Client: What surface of the target does this antibody Fv cover?

Consultant: The target is an archaeal glutaredoxin family protein, and the Fv lies across a helix bearing aromatic side chains and the neighbouring strands and loops, which are dotted with acidic residues. All structures and binding outcomes here are computed predictions, not measurements.

Client: The target sequence is: MLSVTIYTKKECHLCLIAKEELEIIRREFHFTLEEVDIEKDAFAYEKFKHQIPIVEVDGEIISSGKVNGKKLKDKLKQGSQLR

The starting binder is: VH: EVQLVESGGGLVQPGGSLRLSCAASGFTISSAIMHWVRQAPGKGLEWVASIRPSLGLTSYADSVKGRFTISADTSKNTAYLQMNSLRAEDTAVYYCARLEYDPNTFGYGFAYWGQGTLVTVSS VL: DIQMTQSPSSLSASVGDRVTITCRASQSVTWGLAWYQQKPGKAPKLLIYSAKRLASGVPSRFSGSRSGTDFTLTISSLQPEDFATYYCQQTLSSRFTFGQGTKVEIK

In silico complex, binder last:
Amino acid sequence: MLSVTIYTKKECHLCLIAKEELEIIRREFHFTLEEVDIEKDAFAYEKFKHQIPIVEVDGEIISSGKVNGKKLKDKLKQGSQLR
Amino acid sequence: EVQLVESGGGLVQPGGSLRLSCAASGFTISSAIMHWVRQAPGKGLEWVASIRPSLGLTSYADSVKGRFTISADTSKNTAYLQMNSLRAEDTAVYYCARLEYDPNTFGYGFAYWGQGTLVTVSS
Amino acid sequence: DIQMTQSPSSLSASVGDRVTITCRASQSVTWGLAWYQQKPGKAPKLLIYSAKRLASGVPSRFSGSRSGTDFTLTISSLQPEDFATYYCQQTLSSRFTFGQGTKVEIK
Repeated sequence: MLSVTIYTKKECHLCLIAKEELEIIRREFHFTLEEVDIEKDAFAYEKFKHQIPIVEVDGEIISSGKVNGKKLKDKLKQGSQLR
Repeated sequence: EVQLVESGGGLVQPGGSLRLSCAASGFTISSAIMHWVRQAPGKGLEWVASIRPSLGLTSYADSVKGRFTISADTSKNTAYLQMNSLRAEDTAVYYCARLEYDPNTFGYGFAYWGQGTLVTVSS
Repeated sequence: DIQMTQSPSSLSASVGDRVTITCRASQSVTWGLAWYQQKPGKAPKLLIYSAKRLASGVPSRFSGSRSGTDFTLTISSLQPEDFATYYCQQTLSSRFTFGQGTKVEIK
């Protein structure tokens, strides 16, 4: 089962939109979903604060600033994660 | 060629102080994240401290907080570890290392290490 | 701090064996996991970063994997130069904790 990770911060409207889109996709595909708050680590925050939300599938960053639904679904189909 | 050379290790009494240096070449430390990792004789690796010199960001292991200070002099391309109030349990080989960043993943690794410098804290 | 627990502490193996070392994180580190090889008297050498990515110059017999908070380093066919101590390290947070190490010895 593929692992999807979203990197976010508090008070991030794009992050809320991205999380909602991931839950919609999760209705069709089976994957684990993790959320990481980059504000809990100052080094991560300073590095990535302008790129969030970051979406990572199975250890590879596939999008920043938004969810790339097509690319995510393509990765999930290749991994046979369809529900 | 990336190189890291530690120096400043030696024998010191408990309660004493010592300053370690990590001279870097082949890259600019102002754009890096630098680390100190120690290894007591016959024991495993223990992360000690980290610095991102361009931002003045630092982080310390609980075992050294308040006693050790990591710093950098970007004009000398050198990181430092000031060790105060030394204890017997601080006896170790001290390595400096550089974090390597891969833009295709969120993860990191310490790809470059120095040779280490031995610190012995003994009466 | 995130605790990293390695298993086993040591193992004996022969050249050509498949060797598996595991590392468990006390909480999720996502893909922020590195593996190092260390030989006596030498600095650690990075083998794997981001749980599964080979560092530059590392032979393909080394591989890494993740299942939740469990991570595995595998050597598909052990070579004489692979007898060493292996460490995992979480790299998600700036507190970079290491596992206690796994010594791989000649059987």

Consultant: Binder residues take H: for the heavy chain and L: for the light; target residues have no prefix. Numbering runs sequentially along each chain.

Client: The first round has L to V at position H:57 and Y to K at H:108. H:L57 rests against F43 and E46, while H:Y108 grazes K47 and F48. What's the verdict?

Consultant: Unfavourable, with much weaker predicted binding, so the starting design remains our reference, the best so far. No reliable bound arrangement emerges. Valine may cover F43 poorly, or lysine may be repelled by K47.

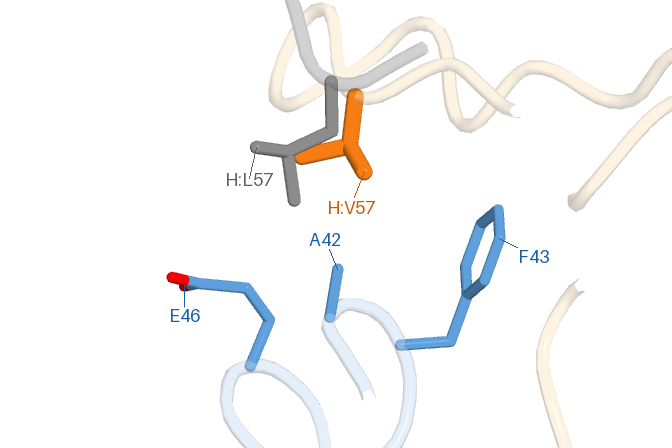
L to V at H:57 near A42, F43 and E46, with the old side chain gray, the new one orange and target residues blue. Throughout, dashed lines are the polar contacts of just the one model drawn; the discussion ignores those that don't recur across predictions.

Client: How would binding shift with S to R at H:50 and L to R at H:57? Both old residues meet F43, the serine only lightly.

Consultant: It would likely weaken sharply, and the reference stands. The binder's placement becomes uncertain. Long, charged arginines plausibly suit the space around a phenyl ring badly, though neither can be blamed alone.

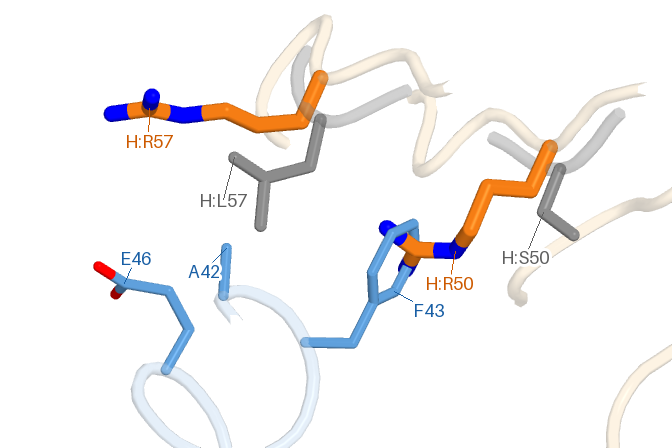
Arginines at H:50 and H:57, laid onto the earlier design's pose beside A42, F43 and E46.

Client: Next come I to T at H:33 and T to G at H:58. The isoleucine presses on F43, which the threonine only brushes. Tighter or looser?

Consultant: Far looser in the prediction, so neither is kept. There is no dependable complex to inspect, but threonine could thin the hydrophobic cover on F43, and glycine could loosen CDR-H2.

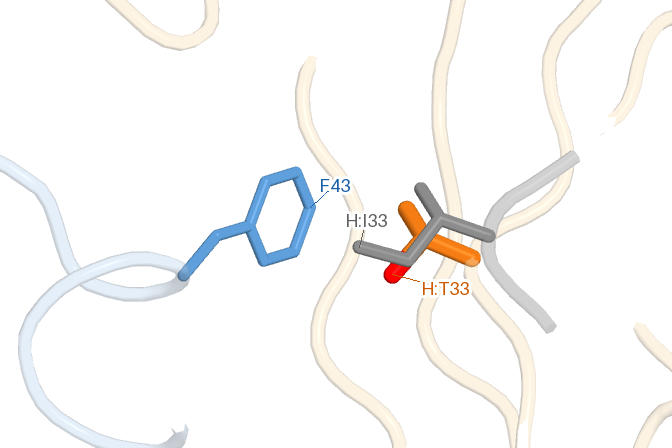
I to T at H:33, beside F43.

Client: Take Y to W at H:108, where tyrosine skims K47 and F48. Does that retain, exceed or fall short of the reference's binding?

Consultant: It is predicted to retain it, and tyrosine stays. The larger ring packs against both residues, but the added contact apparently brings no net benefit.

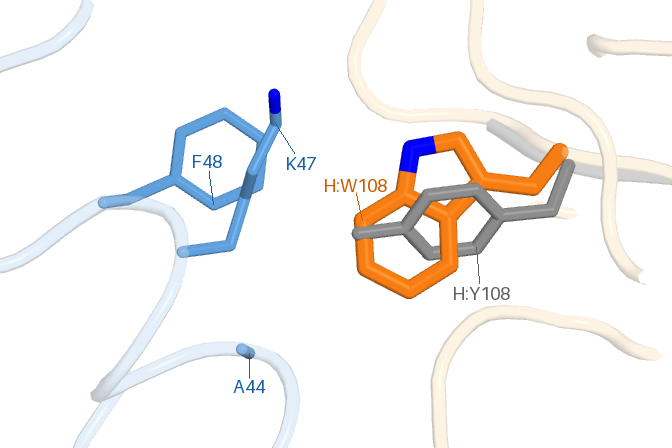
Y to W at H:108, with A44, K47 and F48.

Client: Imagine L to D at H:55, where leucine leans on E46, plus T to V at H:58, at the edge of F43. How would affinity compare?

Consultant: Expected affinity is roughly unchanged, and we keep the reference. The aspartate makes no lasting contact and the valine still just brushes F43. Meanwhile H:S50 settles against F43 and H:R52 against E46, perhaps compensating.

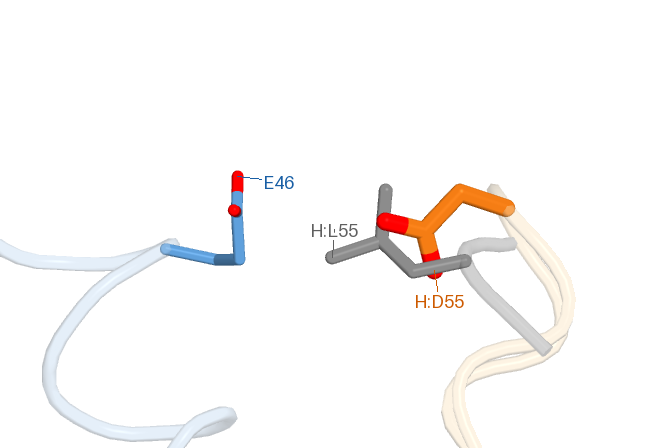
L to D at H:55, beside E46.

Client: Rate G to R at L:32 as positive, negative or null for affinity. This CDR-L1 glycine has no stable target contact.

Consultant: Positive, by prediction, and this becomes the reference. The arginine hydrogen-bonds to Y7 and forms a salt bridge with E56. H:F106 trades Y7 for Q51, I54 and I61, while H:L57 loses E46 and H:N104 loses its backbone bond to I61. The new charge pairing seems to outweigh those losses.

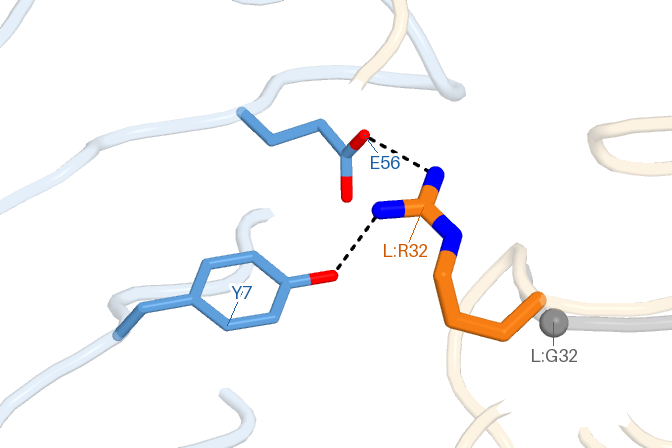
G to R at L:32, with Y7 and E56.

Client: What's the verdict on R to Y at L:32 with L to N at L:92? The arginine holds Y7 and E56, and the leucine lightly meets V36 and D41.

Consultant: Strongly unfavourable for modelled binding, so both are dropped. The complex has no well-defined geometry. Tyrosine cannot supply the salt bridge, a likely cost, although the asparagine may contribute.

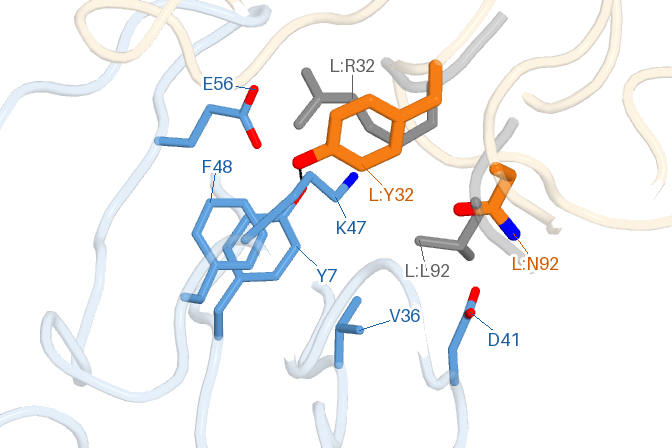
R to Y at L:32 and L to N at L:92, with Y7, V36, D41 and E56.

Client: How would binding shift with Y to Q at H:108 and K to H at L:52? The tyrosine now lies against K47, and the lysine hydrogen-bonds to the D58 backbone.

Consultant: It is expected to weaken, leaving the reference in place. Glutamine hydrogen-bonds to K47 and histidine keeps the backbone bond. L:W31 gains packing, while H:F106 loses Q51 and L:T30 its bond to Y7. These contacts don't clearly explain the decline; losing a ring, or a positive charge near D58, might matter.

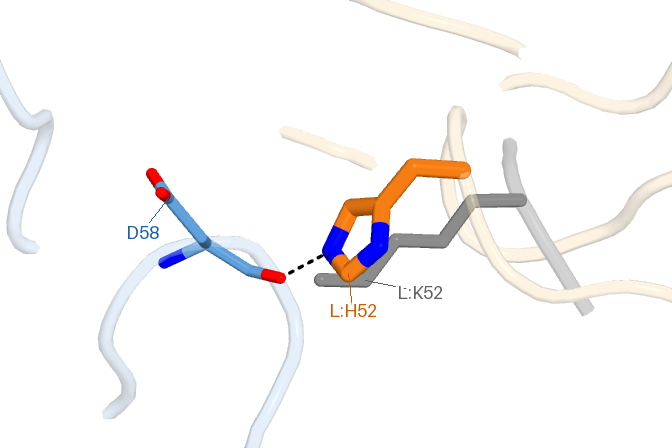
K to H at L:52, beside D58.

Client: This round pairs R to M at H:52, where arginine sits against F43, with D to P at H:102, which has no steady partner on the target. Tighter or looser?

Consultant: Tighter, as computed, and both mutations carry forward. Methionine keeps the F43 contact and proline stays off the target. H:S50 now packs against F43, H:F106 against Y7 and L:W31 against S3, though H:F106 leaves Q51 and H:Y108 eases off K47. An uncharged neighbour may suit F43 better, or proline may stiffen CDR-H3.

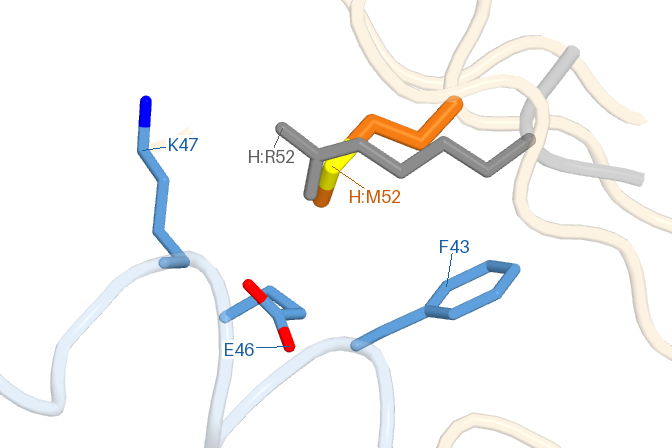
R to M at H:52, with F43, E46 and K47.

Client: Consider M to V at H:52 and S to Y at L:94. Both old residues touch F43, and the serine hydrogen-bonds to D41 through backbone and side chain. Does binding match, exceed or fall short of the reference?

Consultant: It falls short in the prediction, so neither stays. Tyrosine still meets F43, but the D41 bonds vanish. Valine has no steady contact, and H:S50 loses its packing on F43. Either the shorter reach or the missing bonds could be responsible.

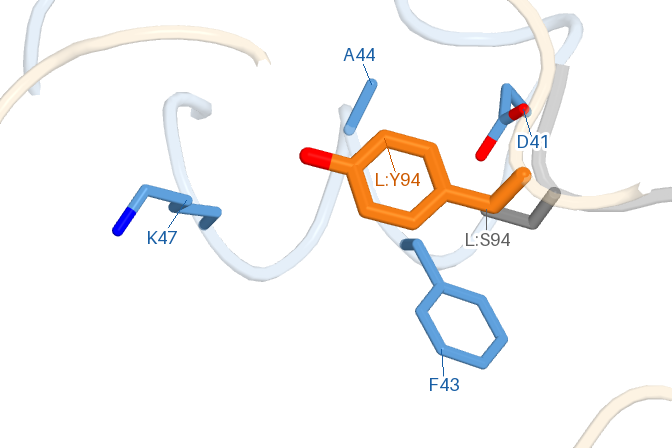
S to Y at L:94, with D41, F43, A44 and K47.

Client: Suppose we make F to E at H:106 and S to R at L:93. The phenylalanine nestles against Y7, A44 and F48; the serine grazes D41. How would affinity compare?

Consultant: Predicted affinity is far lower, and the reference holds. No trustworthy binding mode appears. Glutamate may be repelled around E56, D58 and E60, or the bulky arginine may disturb CDR-L3.

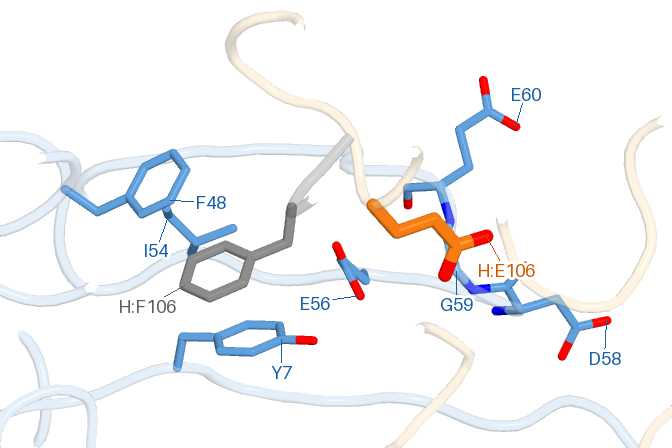
F to E at H:106, laid onto the earlier design's pose near Y7, F48, E56, D58 and E60.

Client: How do you rate N to T at H:104, where asparagine just reaches I61?

Consultant: Null for computed affinity, so asparagine stays. Threonine touches I61 just as faintly, suggesting that neither side chain contributes much.

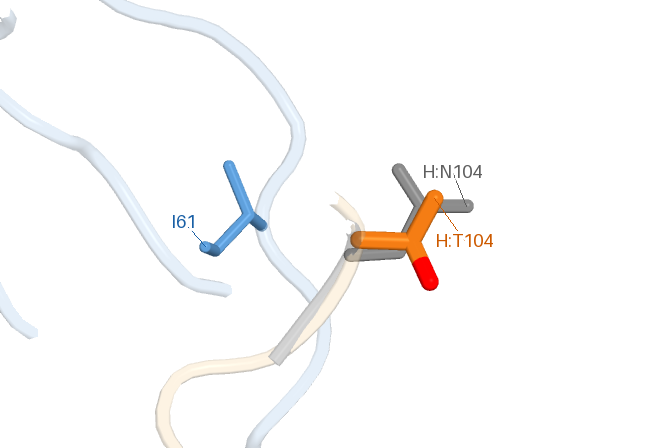
N to T at H:104, beside I61.

Client: What's the verdict on T to V at L:30 with S to T at L:93? L:T30 rests on T5 and hydrogen-bonds to Y7, while L:S93 skims D41.

Consultant: Favourable: predicted binding improves, giving a new reference. Valine gives up the hydrogen bond but packs across T5, E34 and V36, while L:T93 remains marginal. Broader nonpolar contact with the strands is the likelier cause, though the mutations aren't separated.

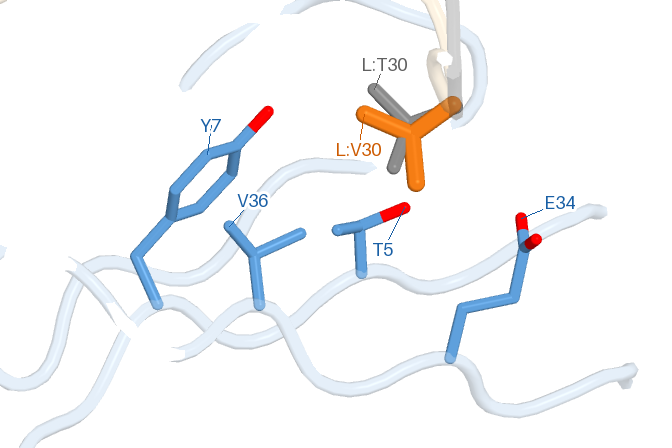
T to V at L:30, with T5, Y7, E34 and V36.

Client: How would binding shift with F to Y at H:106 and F to D at H:110? H:F106 now contacts Y7, F48, E56 and I61; H:F110 has no persistent target contact.

Consultant: It is expected to strengthen, and both join the reference. Yet tyrosine only brushes I61, and aspartate stays off the target. Elsewhere, H:M52 gains packing on E46 and H:Y101 on F48. CDR-H3 may rearrange, but the mutated residues' own contacts don't explain the gain.

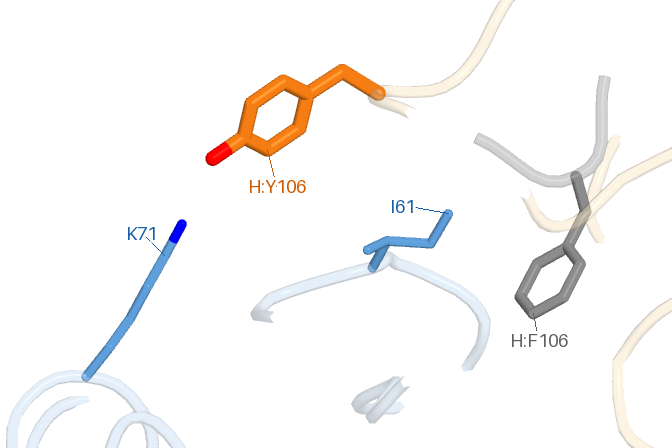
F to Y at H:106 near I61 and K71, with the old binder laid onto the new pose.

Client: Take I to V at H:51 and Y to L at H:106, whose current residues graze F43 and I61 respectively. Tighter or looser?

Consultant: Neither; modelled affinity about matches the reference, which we keep. Valine still grazes F43 and leucine has no stable contact, so a ring at H:106 seems dispensable in this setting.

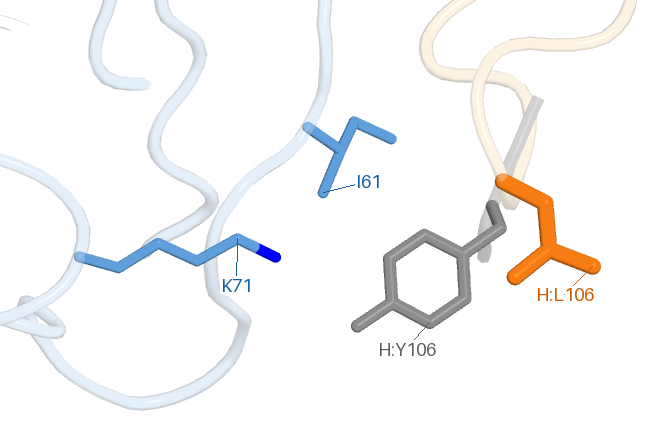
Y to L at H:106, with I61 and K71.

Client: Which design comes out best overall?

Consultant: The one carrying H:M52, H:P102, H:Y106, H:D110, L:V30, L:R32 and L:T93, which is predicted to bind far better than the start.

Its sequence is: VH: EVQLVESGGGLVQPGGSLRLSCAASGFTISSAIMHWVRQAPGKGLEWVASIMPSLGLTSYADSVKGRFTISADTSKNTAYLQMNSLRAEDTAVYYCARLEYPPNTYGYGDAYWGQGTLVTVSS VL: DIQMTQSPSSLSASVGDRVTITCRASQSVVWRLAWYQQKPGKAPKLLIYSAKRLASGVPSRFSGSRSGTDFTLTISSLQPEDFATYYCQQTLTSRFTFGQGTKVEIK

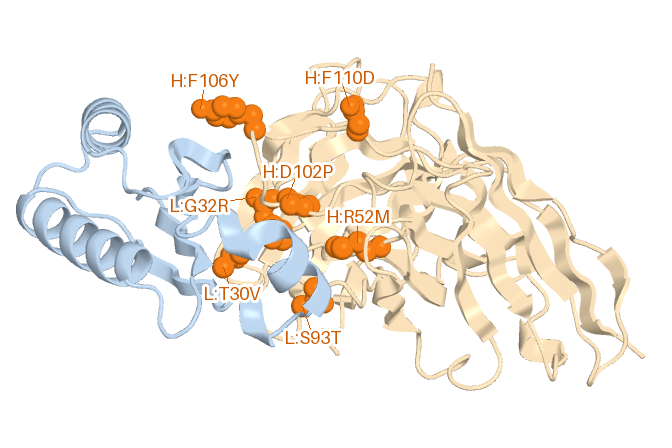
The whole final complex, with the target pale blue, the binder pale orange and side chains that differ from the start as orange spheres.

Client: What does this target want from a binder?

Consultant: On the helix, the predictions favour a largely nonpolar enclosure for F43, built from H:I33, H:M52, H:L57 and H:Y101, with small serines at H:50 and H:59. H:Y101 and H:P103 cover F48, and L:S94 hydrogen-bonds to nearby D41.

Across the strands and loops, they favour positive charges facing the acids: L:R32 with E56, the only gain traced to a single mutation, along with L:K52 with D58, L:R53 with E60 and L:R66 with E34. Hydrophobic L:V30, L:W31 and L:L92 supply the packing alongside.

The warnings are less certain, since each comes from paired mutations. The predictions argue against crowding F43 with arginines or shortening its hydrophobic partners, placing an acid at H:106, swapping the H:108 ring for lysine or glutamine, and giving up the E56 salt bridge or the D41 hydrogen bonds.